Biochemist: The target is the ribonuclease P protein component from a Calditrichota bacterium: MDNRPAKRFKLPRSIMIKKSGDIKYLLSRGKKISGPTVNLYLRTASEIGVAVLTPKRIGKAYQRNKMKRLIREIYRKNPTWFSGKKVIFLIKRLNADYAGLEREIGQMVQQR

The starting design is an 84-residue minibinder: DLSEEEKLERFVSRGEEMFEEMDLNNIDDKYAKKLMAVYEKAKKKGDKDKIEKYLLVLILYLFGDDEEEDEVLKKIKKILKEEQ

This is the structural model for those sequences.
């Protein structure tokens, strides 16, 4: 019997898109879906990946980092929403309402 | 498939849409202001390589991770020195 503590939440591999060419490609070729708080830019890809863009205008670094953590948690908790896709989240305003953000993004994913 | 010119046009259109939507064209940040200026200069000259390069660096600076900011700032400083 395994006595290790249970893993926290099921997570997608955190595959952060870091190469500038990947960012450029996804922005230029990806499908844009706009919501009140977030824009999504998505593309079908053989490897999944995620980037979270937080414009400097929306807040201080600590506020932007909090938004990144919320979005990453929503991404991890909903692994089927972005199967087979690379996605950029563009955060347009600060909003710490996890449930509201999750609902917004879920509705956007269903719209395609 | 899109030609390389169509890909650039689409990248430019989306990048500038992001700046307008987020009201970033007049941001109070000295490096952003300077890089915006040389980006606009590149656009007036039709220098496609500089347009692409400078727009991408602007996006990475204004929207990117704070952990990457030092490397992006190095790129900005190099661009600004070359554009003097």
């Amino acid at each position: 019997m395994d006595n290790r503590p249970a893993k926290r939440f099921k997570l997608p591999r955190s595959i952060m898109i870091k190469k500038s060419g990947d960012i450029k490609y996804l922005l230029s070729r990806g499908k844009k879906i706009s919501g009140p708080t977030v824009n999504l830019y998505l593309r079908t890809a053989s490897e999944i990946g995620v980037a979270v863009l937080t414009p400097k205008r929306i807040g201080k670094a600590y506020q932007r980092n909090k938004m990144k953590r919320l979005i990453r948690e929503i991404y991890r908790k909903n692994p089927t929403w972005f199967s087979g896709k690379k996605v950029i989240f563009l955060i347009k305003r600060l909003n710490a309402d996890y449930a509201g953000l999750e609902r917004e993004i879920g509705q956007m994913v269903q719209q395609r | 498939d899109l030609s390389e010119e169509e890909k650039l046009e689409r990248f430019v259109s989306r990048g500038e849409e992001m700046f307008e939507e987020m009201d970033l064209n007049n941001i109070d940040d000295k490096y952003a202001k300077k890089l915006m200026a040389v980006y606009e200069k590149a656009k007036k000259k039709g220098d496609k390589d500089k347009i692409e390069k400078y727009l991408l660096v602007l996006i990475l600076y204004l929207f990117g991770d704070d952990e990457e900011e030092d490397e992006v700032l190095k790129k900005i400083k190099k661009i600004l020195k070359e554009e003097q």

How does it sit?

Structural biologist: The structures and binding effects are all computed estimates, awaiting experimental confirmation. Binder helices 1 and 3 lay M18, M22, I59 and F63 over a hydrophobic patch comprising target L27, L53, P55 and L90. Around it, acidic binder residues pair with target lysines and arginines, while binder L62 and F63 form backbone hydrogen bonds with target K56 and T54.

Biochemist: That is our first reference. Does changing the binder's E to D at position 21, with L to M at position 56, reduce its hold?

Structural biologist: Yes, the predicted hold is reduced. The shorter D21 keeps the salt bridge to target K32 but loses target N39 and K92. M56 adds packing against target I23, apparently too little to compensate.

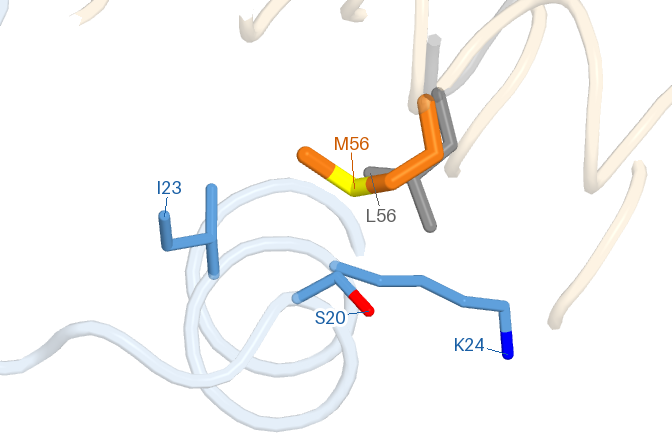
L to M at position 56 near target S20, I23 and K24, with the old side chain gray, the new orange and target residues blue. Throughout, dashed lines are the polar contacts of just the one model drawn; the text follows the consensus of the predictions, so the two can differ.

Biochemist: Before I order L to I at position 2 with D to N at position 66, does it hurt binding?

Structural biologist: No, it's predicted to be essentially neutral, so the reference stays. I2 settles against target R29, while uncharged N66 gives up a salt bridge to target R64. The effects may cancel.

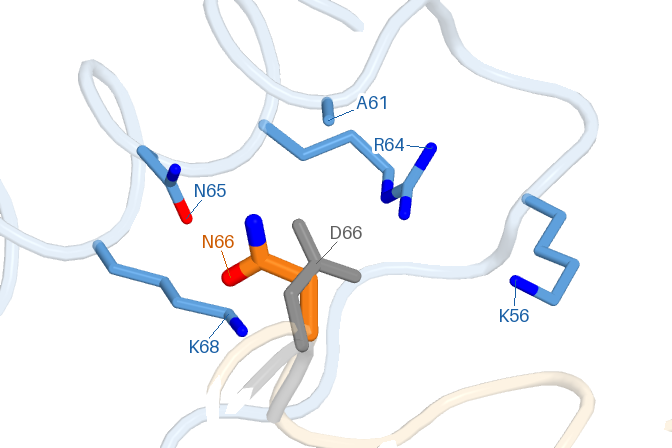
D to N at position 66, near target A61, R64, N65 and K68.

Biochemist: Say whether M to Q at position 22 with D to S at position 65 hurts or helps.

Structural biologist: It hurts modelled binding. Polar Q22 gains a hydrogen bond to target R57 but leaves target L90. S65 loses the salt bridge to target K68, and binder E21 loses its bridge to target K92. The lost charge pairing may be the cost.

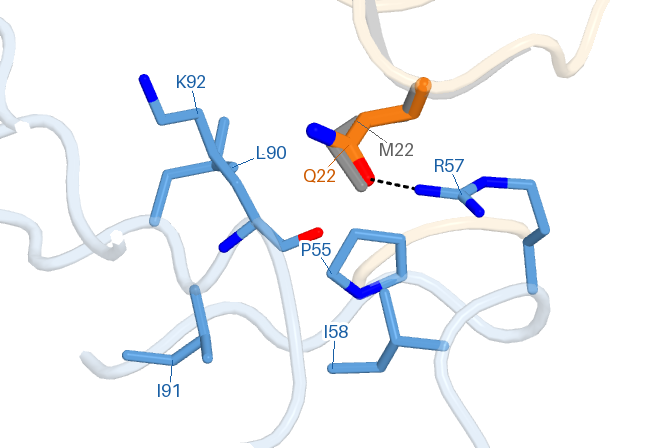
M to Q at position 22, near target P55, R57, L90 and K92.

Biochemist: Does the mutant with D to R at position 1 bind more tightly than the reference?

Structural biologist: No, it's expected to bind about as tightly, and isn't kept. Neither side chain makes lasting contact with the target.

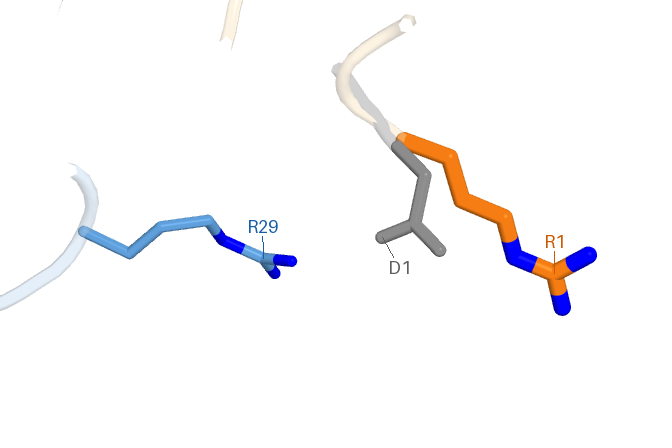
D to R at position 1, shown with target R29.

Biochemist: Suppose someone swaps F to Y at position 11. Is that an upgrade?

Structural biologist: Yes, a predicted upgrade, and the new reference. F11 rests against target K24, whereas Y11 also covers target L27 and S28. That broader aromatic contact plausibly outweighs some hydrophobic packing lost elsewhere.

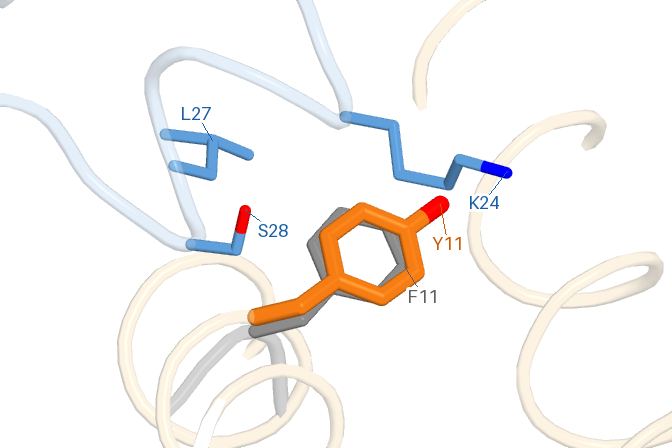
F to Y at position 11, near target K24, L27 and S28.

Biochemist: How's binding affected by Y to I at position 61 with E to M at position 68?

Structural biologist: Very negatively, in the predictions. Y61 lies against target K56, which I61 hardly reaches. E68 has no steady partner, and M68 only grazes target K18 and S20. Losing the ring along the lysine's aliphatic stem may matter, though neither mutation is isolated.

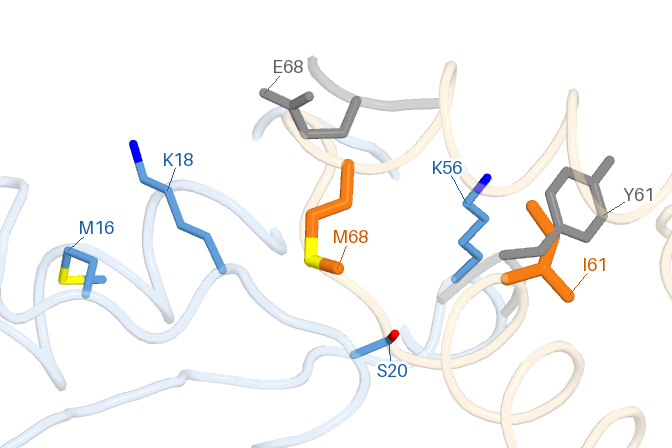
Y to I at position 61 and E to M at position 68, near target K18, S20 and K56.

Biochemist: Does E to D at position 52 with L to N at position 56 loosen the hold?

Structural biologist: No, the computed hold is about the same, and the reference stands. D52 loses packing but retains the salt bridge to target K24, perhaps the part that counts. N56 gives up leucine's contact with target I23.

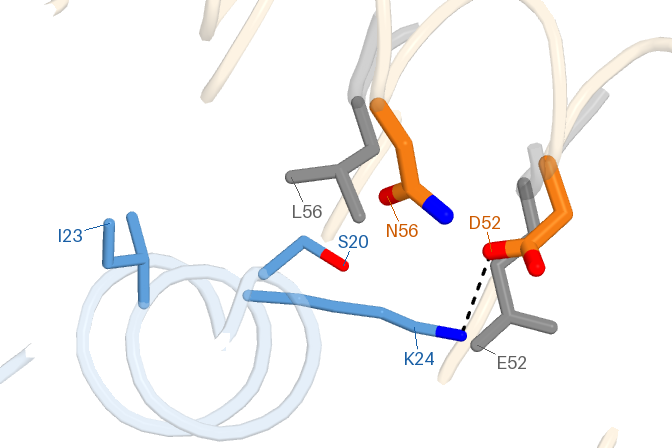
E to D at position 52 and L to N at position 56, near target S20, I23 and K24.

Biochemist: Before I order M to T at position 22 with D to G at position 23, does binding suffer?

Structural biologist: No, predicted binding improves, and this becomes the reference. T22 still meets target P55 and K92, although both positions release target R57. Binder M18, L24 and I27 gain packing against target L90, P55 and K56, respectively. Glycine's flexibility may let the loop settle differently, but either mutation could be responsible.

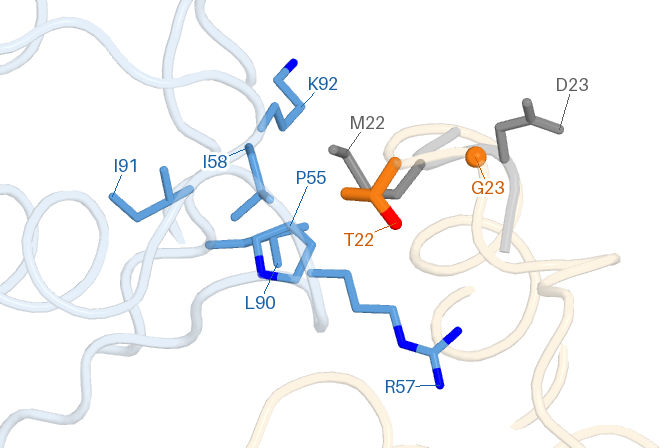
M to T at position 22 and D to G at position 23, near target P55, R57 and K92.

Biochemist: Say whether D to Y at position 28 with L to H at position 56 hurts or helps.

Structural biologist: It hurts, by the computed estimate. Y28 loses the backbone hydrogen bond to target R57. H56 hydrogen-bonds to target S20 and trades target I23 for K24. The loosened loop anchor is one possible cause.

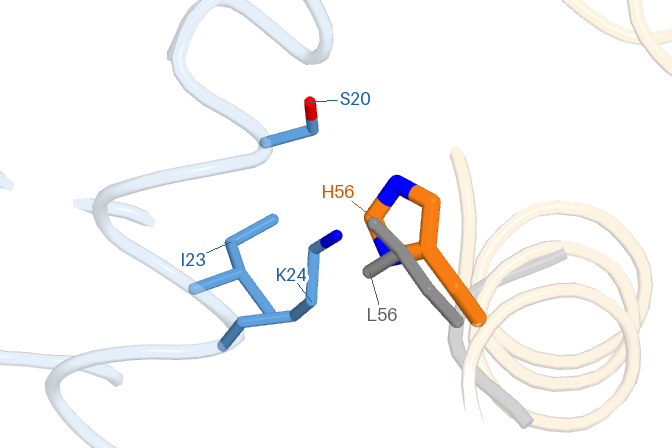
L to H at position 56, near target S20, I23 and K24.

Biochemist: Does the mutant with K to A at position 7 and Y to F at position 11 bind more tightly than the reference?

Structural biologist: Yes, more tightly as modelled, so both carry forward. A7 still touches target R29 without placing a positive charge beside it, and that arginine gains a backbone hydrogen bond with binder L2 and a salt bridge with binder E4. F11 keeps tyrosine's contacts, so relieved repulsion seems the likelier explanation, though it isn't isolated.

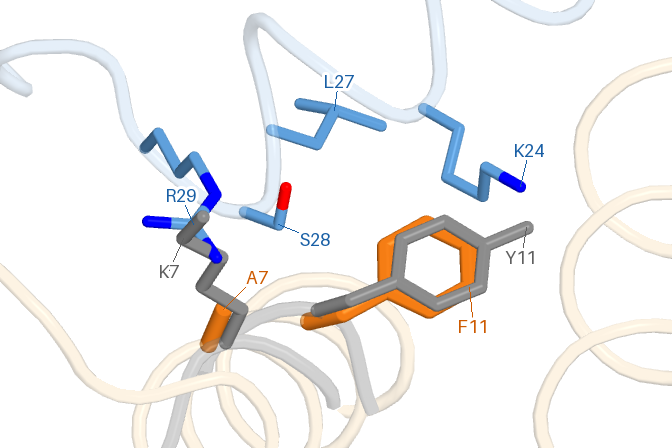
K to A at position 7 and Y to F at position 11, near target K24, L27, S28 and R29.

Biochemist: Suppose someone swaps R to L at position 10 and L to I at position 56. An upgrade?

Structural biologist: No, more of a wash in the predictions, so neither stays. L10 largely loses arginine's contact with target S28, while I56 adds target I23, possibly an even trade.

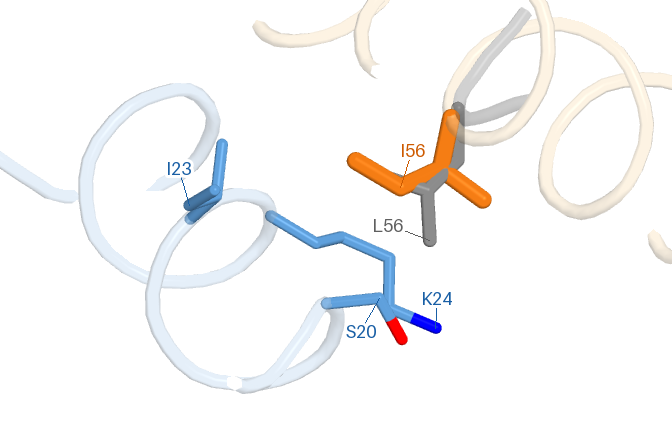
L to I at position 56, near target S20, I23 and K24.

Biochemist: How's binding affected by L to D at position 2 with E to Q at position 17?

Structural biologist: Predicted binding hardly moves, and the reference remains. Position 2 bonds to target R29 through its backbone either way. Q17 replaces the salt bridge to target K32 with a hydrogen bond, which seems sufficient.

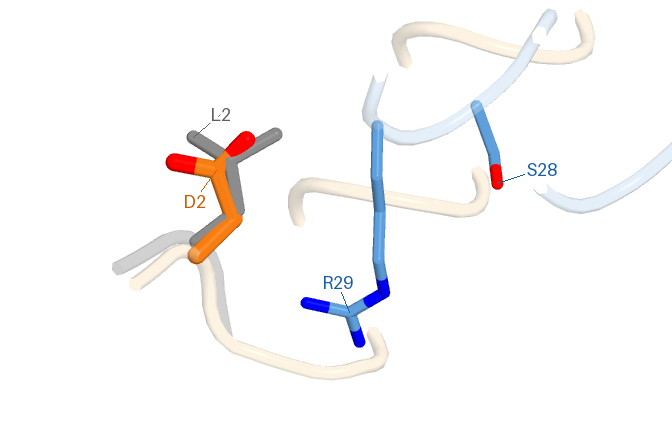
L to D at position 2, near target S28 and R29.

Biochemist: Does A to M at position 7 with E to K at position 17 reduce the hold?

Structural biologist: Yes, the modelled hold is greatly reduced. K17 loses the salt bridge to target K32 and presumably repels it. M7 still contacts target R29, but binder L2 and E4 lose their bonds to that arginine, so both mutations may contribute.

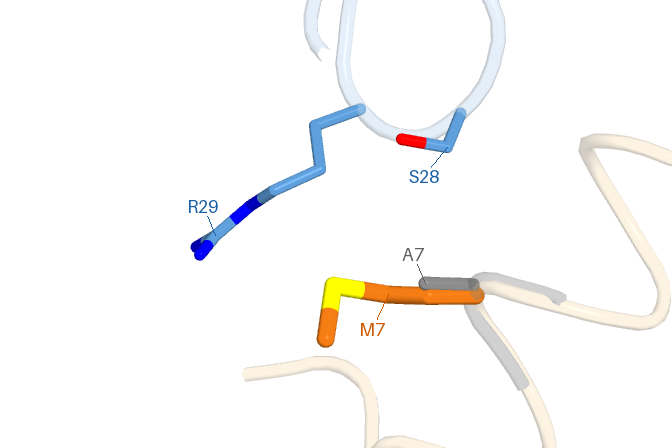
A to M at position 7, near target S28 and R29.

Biochemist: Before I put E to A at position 4 on the order sheet, does it hurt binding?

Structural biologist: No, it's computed to be essentially neutral, and isn't adopted. A4 cannot form the salt bridge to target R29, suggesting that this pair contributes little.

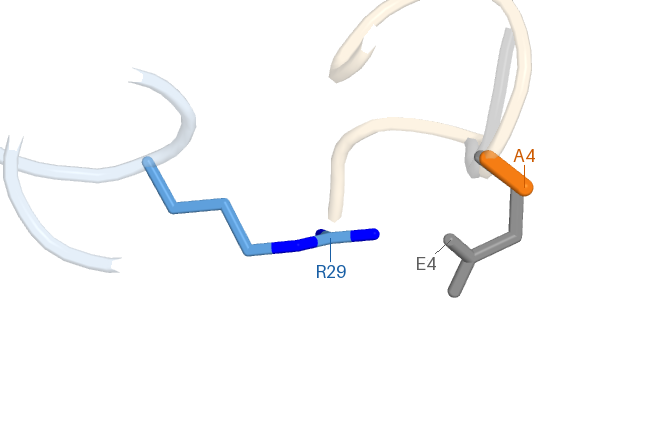
E to A at position 4, near target R29.

Biochemist: Say whether F to Q at position 11 with I to F at position 59 hurts or helps.

Structural biologist: It hurts predicted binding badly. Q11 keeps target K24 and S28 but loses L27. F59 extends from target L27 to I23 and L53, while some contacts with target R29 and K92 disappear elsewhere. Glutamine may cover leucine poorly, or the bulkier F59 may shift the binder.

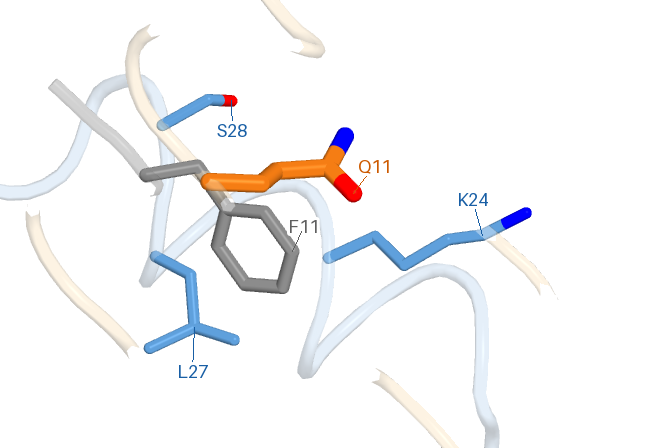
F to Q at position 11, near target K24, L27 and S28.

Biochemist: Does the mutant with F to M at position 63 bind more tightly than the reference?

Structural biologist: No, expected binding is about equal, so F63 stays. Methionine loses target L90 but preserves packing with target L53 and P55 and the backbone bond to T54. A flexible hydrophobic side chain apparently suffices.

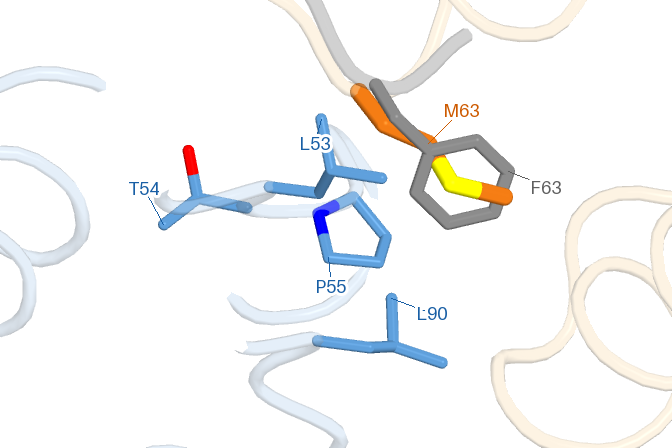
F to M at position 63, near target L53, T54, P55 and L90.

Biochemist: Which design is best overall?

Structural biologist: This one, predicted to bind far better than the start: DLSEEEALERFVSRGEEMFEETGLNNIDDKYAKKLMAVYEKAKKKGDKDKIEKYLLVLILYLFGDDEEEDEVLKKIKKILKEEQ

It carries K to A at position 7, M to T at position 22 and D to G at position 23, with position 11 back to F.

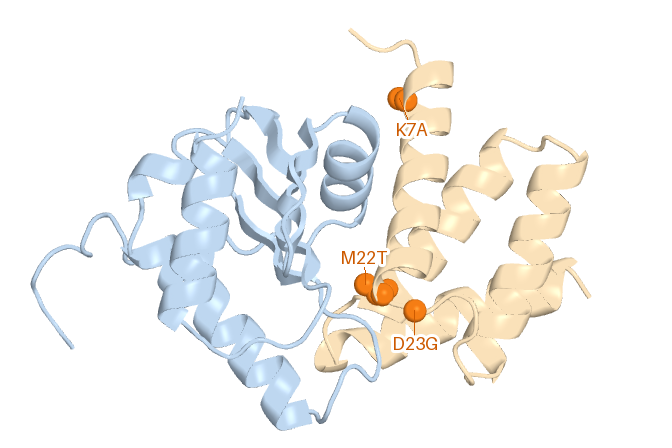
The final complex, with the target pale blue, the binder pale orange and side chains differing from the start as orange spheres.

Biochemist: What does this target want from a binder?

Structural biologist: The predictions favor a hydrophobic center with an acidic or polar rim. On the binder, that means an aromatic residue at 11 over target K24, L27 and S28, M18 and I59 against target L27, F or M at 63, and Y61 along target K56. They favor T22 with G23, and a small, uncharged residue at 7 beside target R29. At the rim, they favor E or Q at 17 for target K32, and glutamate's reach at 21 for target N39 and K92. Binder positions 1, 2 and 4 look tolerant, and 56 accepts I or N.

They argue against lysine facing target R29 or K32, shortening binder E21, removing the rings at 11 or 61, and disturbing binder D28 or D65. Most of these lessons come from paired mutations, so each position's share remains an inference.